A phenylalanine on an open strand edge marks the binding site of the target, a YgiT-type zinc finger domain-containing protein. Its partner here was a 63-residue minibinder. All structures and binding outcomes below were computed, and none was measured.

Target sequence: MTDQEQCAFCGNTHLTAKTTRYLHQAQGEMLIVEHVPCIECDFCGEQYFDVQVLKQIEADHQAINEHRKQPARFVKVAVDEFRAA

Starting binder: QRQQLADELAAALARALGPAVHIRARRNKKGKETYNFFVSKRATARERQRIYLTYEIVEKLLQ

Predicted structure:
Amino acid sequence: MTDQEQCAFCGNTHLTAKTTRYLHQAQGEMLIVEHVPCIECDFCGEQYFDVQVLKQIEADHQAINEHRKQPARFVKVAVDEFRAA
Amino acid sequence: QRQQLADELAAALARALGPAVHIRARRNKKGKETYNFFVSKRATARERQRIYLTYEIVEKLLQ
Repeated sequence: MTDQEQCAFCGNTHLTAKTTRYLHQAQGEMLIVEHVPCIECDFCGEQYFDVQVLKQIEADHQAINEHRKQPARFVKVAVDEFRAA
Repeated sequence: QRQQLADELAAALARALGPAVHIRARRNKKGKETYNFFVSKRATARERQRIYLTYEIVEKLLQ
């Protein structure tokens, strides 16, 4: 099960199941999804997500944008522009 | 035998798709082969598209 699996970026074999905050961006829109399951390399921190989970997030985001589903809440995001001195 | 072949196929698919994916070969409760694809957070849009397409093809072949 786990003794053959290595992180593709660092080779470490210790991958831990966790939940995390996931930012999904599509078509200029953003969705924050809380408590998304992933596996994470304990050494380098790379996170991997099951395709089925990612496809559900994509479908949920589309439903929210099409007003078929309401998100739990909205947050304000500041936008700034870089200005050379 | 069959598990070893499934593991070899999972490894071959992961090599073809690159480091942005881990693939785990599993057997379900009825002994049917299944493959779980795990996509790196760093995967590019192109990599994700290739991975998703491959996943869907494999799922259809196993139905």

In the starting model, binder F37, V39 and K41 paired backbone to backbone with target V51, F49 and Q47, while the binder's second helix lay against the target helix bearing L54 and K55. Each step made swaps in the best binder so far, called the reference.

The first step was R24K/N36K. Binder R24 had formed a salt bridge with target E5, while N36 only grazed target D50. Predicted binding held, and the reference stayed. K24 kept the bridge and K36 added one to D50, perhaps earning little because exposed charges are already well solvated.

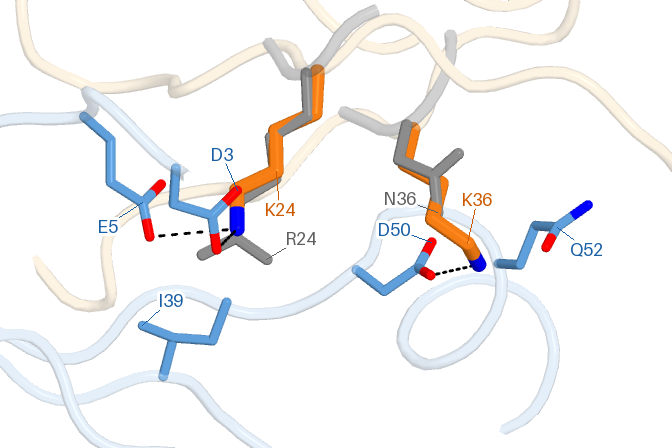
R24K/N36K near target E5 and D50, with old side chains gray, new ones orange and target residues blue. In every panel, a dashed line is a polar contact in that particular model; the description keeps to bonds found in a majority of the models.

R24K/F37Y combined the same lysine with a swap at F37, which had paired with and rested against target V51. Computed affinity matched the reference, which was retained. Y37 kept both contacts, suggesting room for a hydroxyl, although K24 now lost the bridge to target E5.

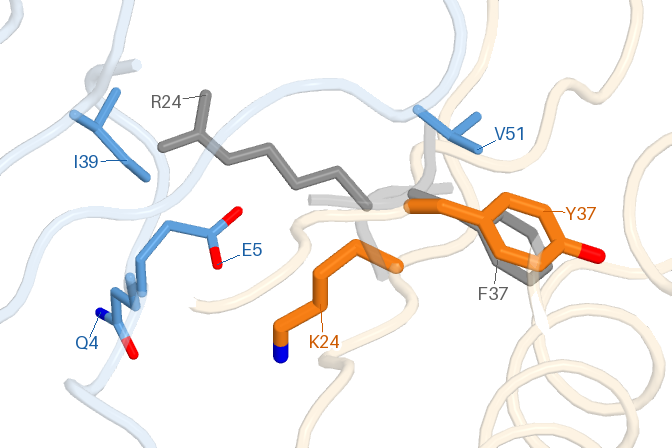
R24K/F37Y beside target E5 and V51.

F38M/V39N altered the binder's second strand, where F38 had covered target I39, F49 and D50, and the V39 side chain had met target L54. Judged against the reference, the modelled hold was far looser. No reliable pose emerged. Losing the ring or burying a polar amide could each have been costly.

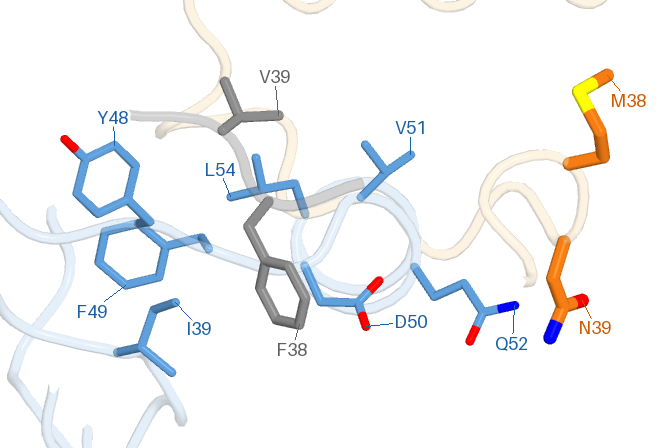
F38M/V39N laid onto the earlier pose, near target I39, F49 and L54.

K41N/Y52N replaced a lysine lying along target Q47 and F49 and a tyrosine touching target V51 and L54. In silico, affinity declined. The variant could not be placed with confidence, but asparagine was plausibly too short and polar to replace that packing.

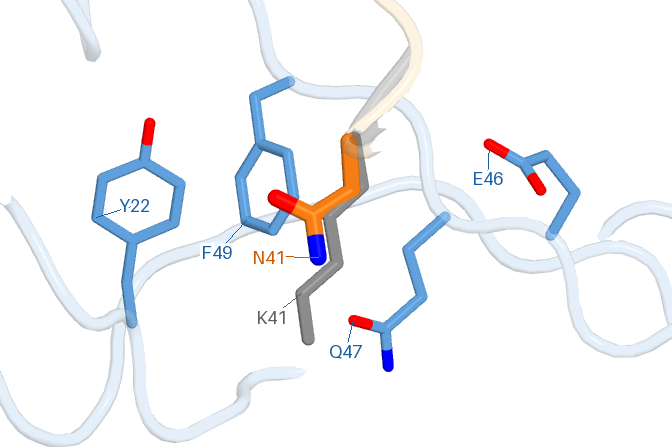
K41N near target E46, Q47 and F49.

F37H/K41I changed the residues paired with target V51 and Q47, at opposite ends of the shared strand edge. Predicted binding worsened sharply. The pose was uncertain; a more polar ring at 37 or a branched side chain at 41 may have disturbed the pairing.

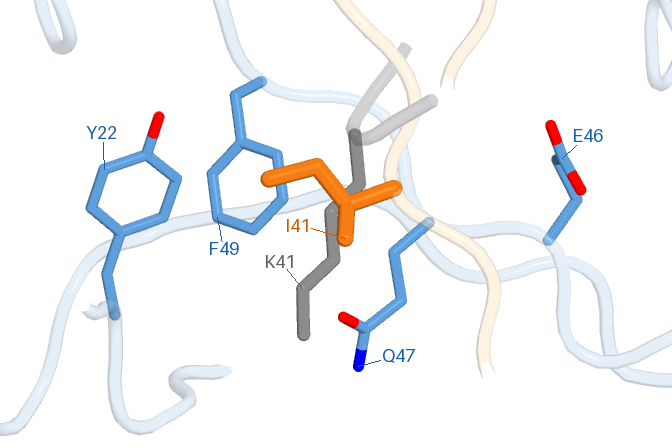
K41I near target Q47 and F49.

L17E/E33R changed residues in the binder's first helix and second strand, neither in steady contact with the target. Computed affinity increased greatly, and the variant became the reference. R33 lay against target M1, while E17 had no lasting partner. Elsewhere, binder P19 met target F9 and Y52 hydrogen-bonded to target E58, as H22 released target C7 and A8. A positive charge may have suited the target's acidic N-terminal region, but neither swap was tested alone.

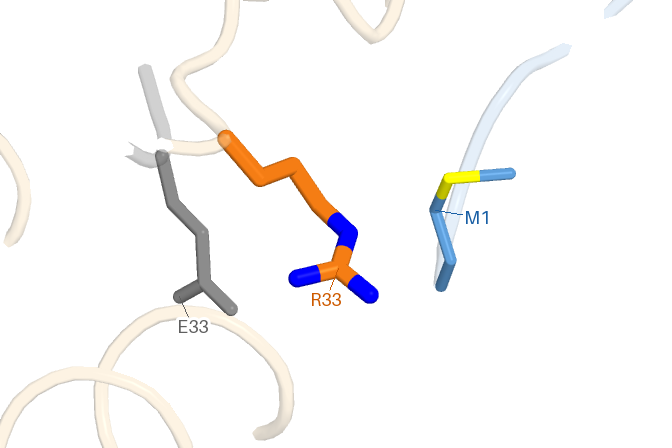
E33R beside target M1.

I23R/R24E fell in the binder's first strand. I23 had touched target T2 and paired with the Q4 backbone; R24 now only skimmed the target around D3 and I39. The modelled hold was much looser than the reference's, with no dependable pose. Arginine may have disrupted packing, or glutamate may have been repelled by target D3 and E5.

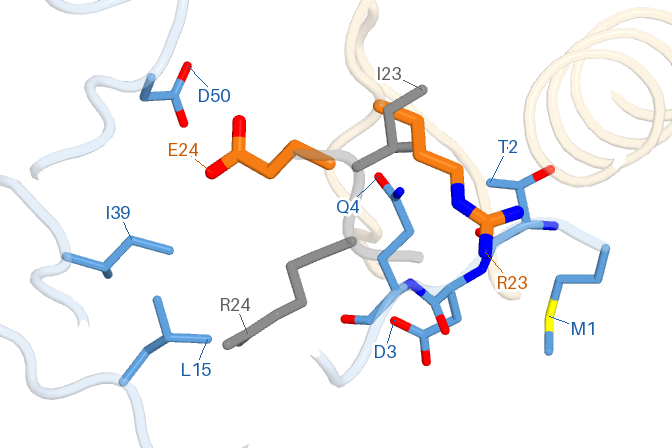
I23R/R24E laid onto the earlier pose, near target T2, D3 and Q4.

A10N/K41N replaced an alanine that brushed target T2 and the lysine over target F49. In silico, affinity declined steeply. N10 had no steady contact, and N41 still met target Q47 and F49, but binder R42 and Y55 lost their packing against target F9 and K55, respectively. These modest changes did not explain so large a decline.

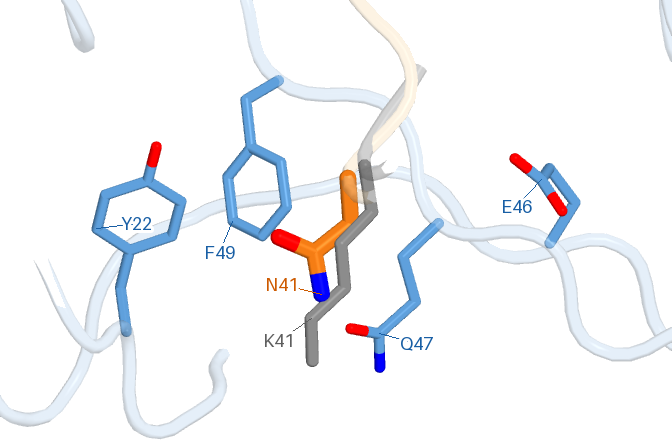
K41N with target Y22, Q47 and F49.

In A25E/E56D, the alanine had nestled against target M1 and D3, and the glutamate had bridged to target K55. Predicted binding worsened. D56 preserved the bridge, whereas E25 lost steady contact, possibly because an acid fitted poorly beside target D3.

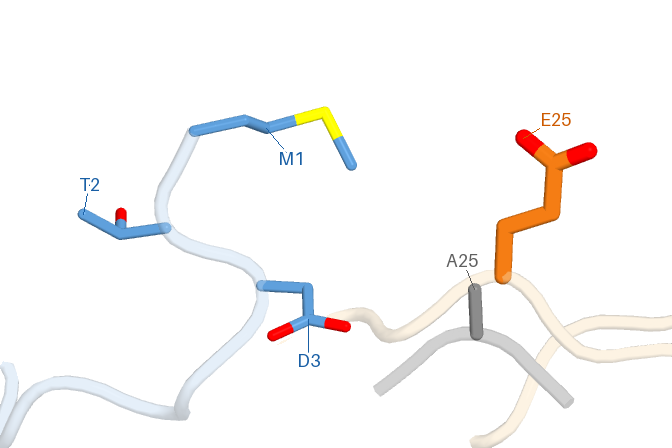
A25E near target M1, T2 and D3.

R24T/Y55S removed the lightly engaged arginine and a tyrosine that had rested on target V51, Q52 and K55, hydrogen-bonding to Q52. Computed affinity decreased greatly. No trustworthy pose was found, though serine probably could not cover the helix surface as the ring had.

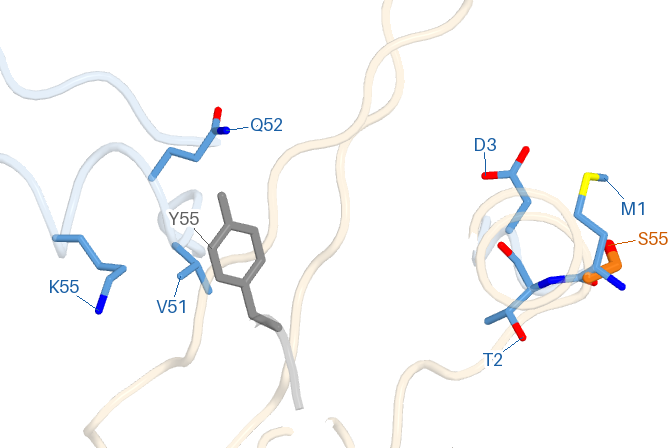
Y55S laid onto the earlier pose, near target V51, Q52 and K55.

Q49R/E56D again shortened the acid facing target K55, this time with a swap at binder Q49, which had no steady partner. The modelled hold was firmer, and both swaps entered the reference. D56 kept the bridge, R49 made no lasting contact, and binder Y52 replaced Y55 against target K55. The contacts left the gain largely unexplained; longer-range attraction between arginine and the acidic target was one possibility.

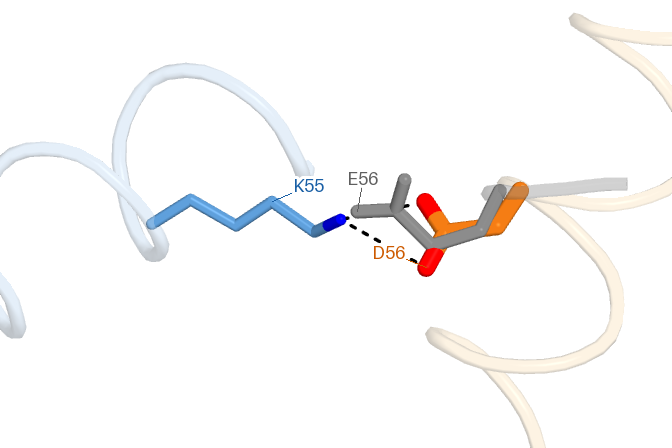
E56D beside target K55.

H22Q/D56E restored glutamate opposite target K55 and replaced a histidine that had hydrogen-bonded to target E5 and Q6 and touched Y48. In silico, affinity declined. Q22 bonded to the backbone of target Q4 and Q6 and still touched Y48, but lost E5. E56 kept the bridge, while binder Y52 left target K55. Either loss could have contributed.

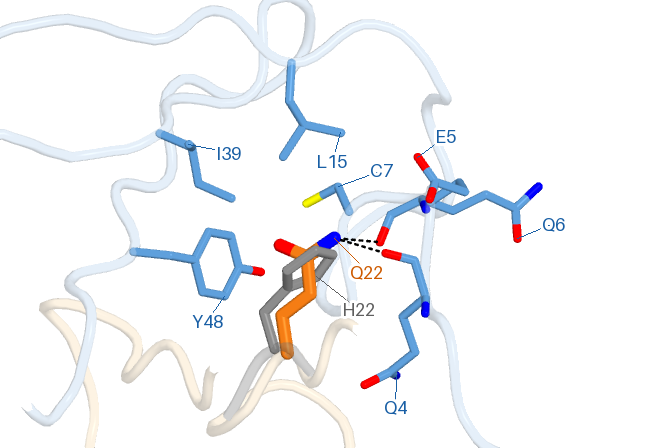
H22Q among target Q4, E5, Q6 and Y48.

K41V/R42F altered the binder loop in which K41 had engaged target Q47 and F49, and R42 had lain on target F9 while bridging to E46. Predicted binding worsened greatly, and the placement became uncertain. Removing two positive charges near target E46 was a plausible cause.

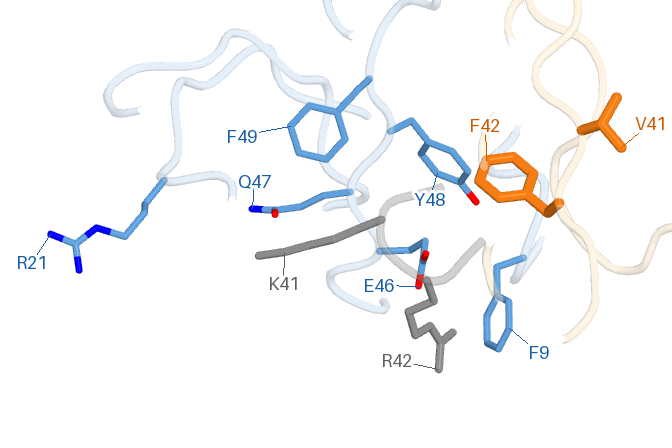
K41V/R42F laid onto the earlier pose, near target F9, E46 and Q47.

P19G/H22F replaced the proline against target F9 and the histidine beside target E5, Q6 and Y48. Computed affinity matched the reference, so neither swap was kept. G19 made a backbone hydrogen bond with target A8, and F22 settled against target E5, L15, I39 and Y48. These gains may have offset the lost histidine bonds and proline packing.

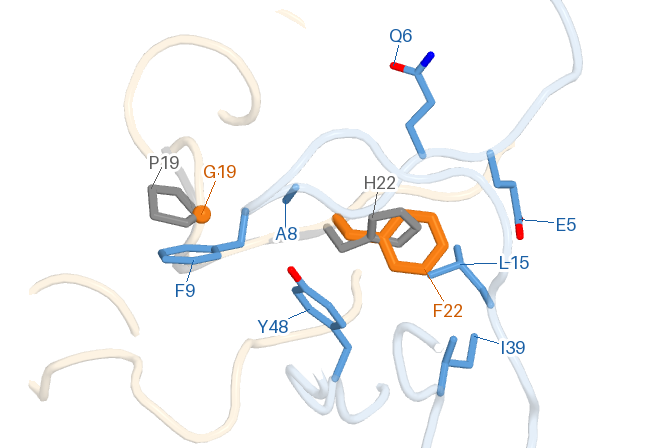
P19G/H22F near target A8, F9, L15, I39 and Y48.

H22N/S40E changed the same histidine together with S40, which had hydrogen-bonded to target E46 and touched Y48. Against the reference, the modelled hold was far looser. The pose was unresolved, but an acid in place of a small hydrogen-bond donor probably sat badly beside target E46.

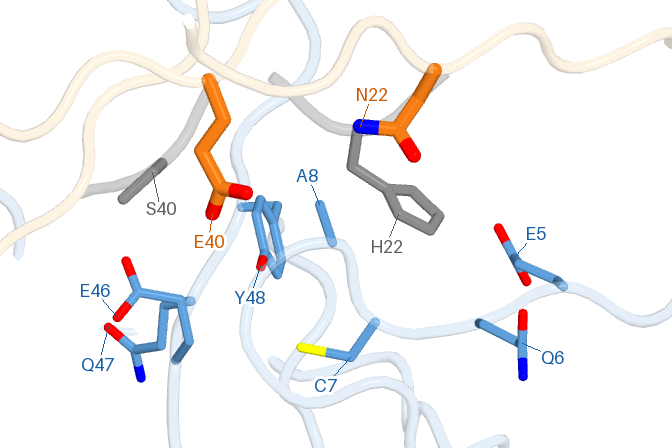
H22N/S40E laid onto the earlier pose, near target E5, E46 and Y48.

In Y52F/D56Q, the tyrosine had spanned target V51, L54, K55 and E58, hydrogen-bonding to E58, and the aspartate had bridged to K55. In silico, affinity was on par with the reference, which stood. F52 retained target V51 and L54, and Q56 scarcely reached K55. This suggested that nonpolar packing mattered more here than the two polar links.

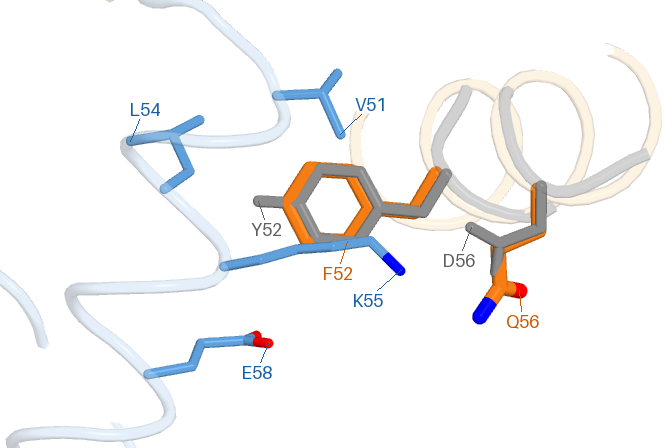
Y52F/D56Q facing target V51, L54, K55 and E58.

F38Y/Y52R changed that tyrosine again, along with the ring covering target I39, Y48, F49 and D50. Predicted binding worsened. Y38 kept the same neighbours. R52 bridged to target E58 but lost V51 and L54 and approached the like charge of K55, probably a poor exchange, although a cost from the new hydroxyl at 38 could not be excluded.

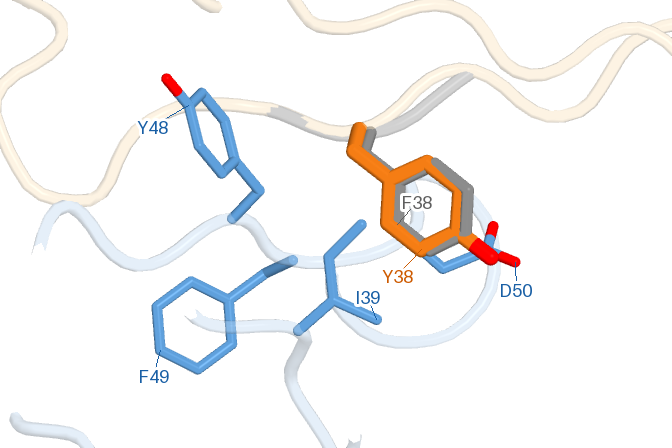
F38Y over target I39, Y48, F49 and D50.

F37S/D56Y replaced the ring on target V51 and the acid paired with target K55. Computed affinity decreased sharply. S37 kept its backbone bond but lost the packing, Y56 found no steady partner, and binder Y55 released target Q52, which bonded to binder E59 instead. Since the salt bridge had seemed dispensable in Y52F/D56Q, uncovering V51 was a likely cause, though bulk at 56 may also have mattered.

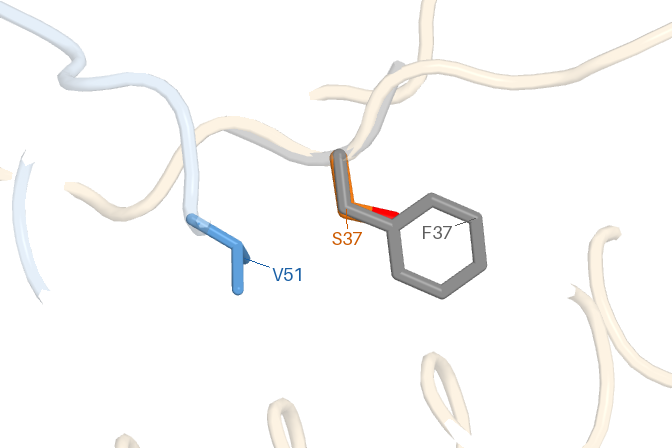
F37S beside target V51.

The best design overall carried L17E/E33R/Q49R/E56D. It was predicted to bind far better than the starting binder, with a confidently modelled interface.

Final binder: QRQQLADELAAALARAEGPAVHIRARRNKKGKRTYNFFVSKRATARERRRIYLTYDIVEKLLQ

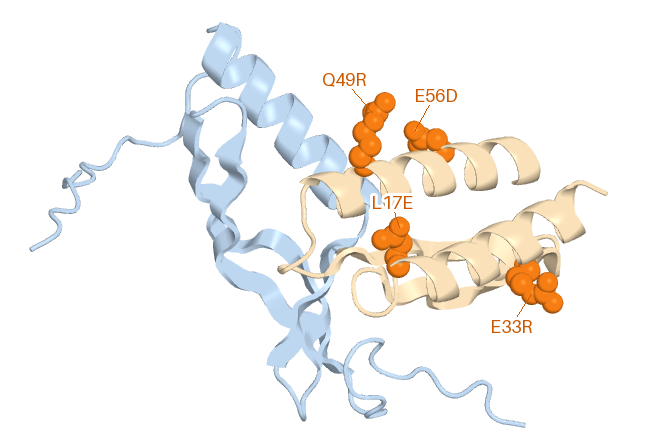
The final complex, with the target pale blue, the binder pale orange and side chains that differ from the start as orange spheres.

Taken together, the predictions favored a binder whose residues 37 to 41 paired with the target backbone at V51, F49 and Q47. On the binder, they preferred phenylalanine or tyrosine at 37, phenylalanine at 38, valine at 39, a small hydrogen-bond donor at 40, and long basic side chains at 41 and 42 near target E46. Aromatic rings at binder 52 and 55 covered the target helix, histidine or phenylalanine at 22 suited target Y48, and an acid at 56 appeared optional. The gains came from paired swaps outside the strand pairing, each pair introducing an arginine. Because swaps always came in pairs, these individual preferences remained inferences. The predictions disfavored variants that put acids near target D3, E5 or E46, arginine beside target K55, or small polar side chains in place of those covering target V51 and L54.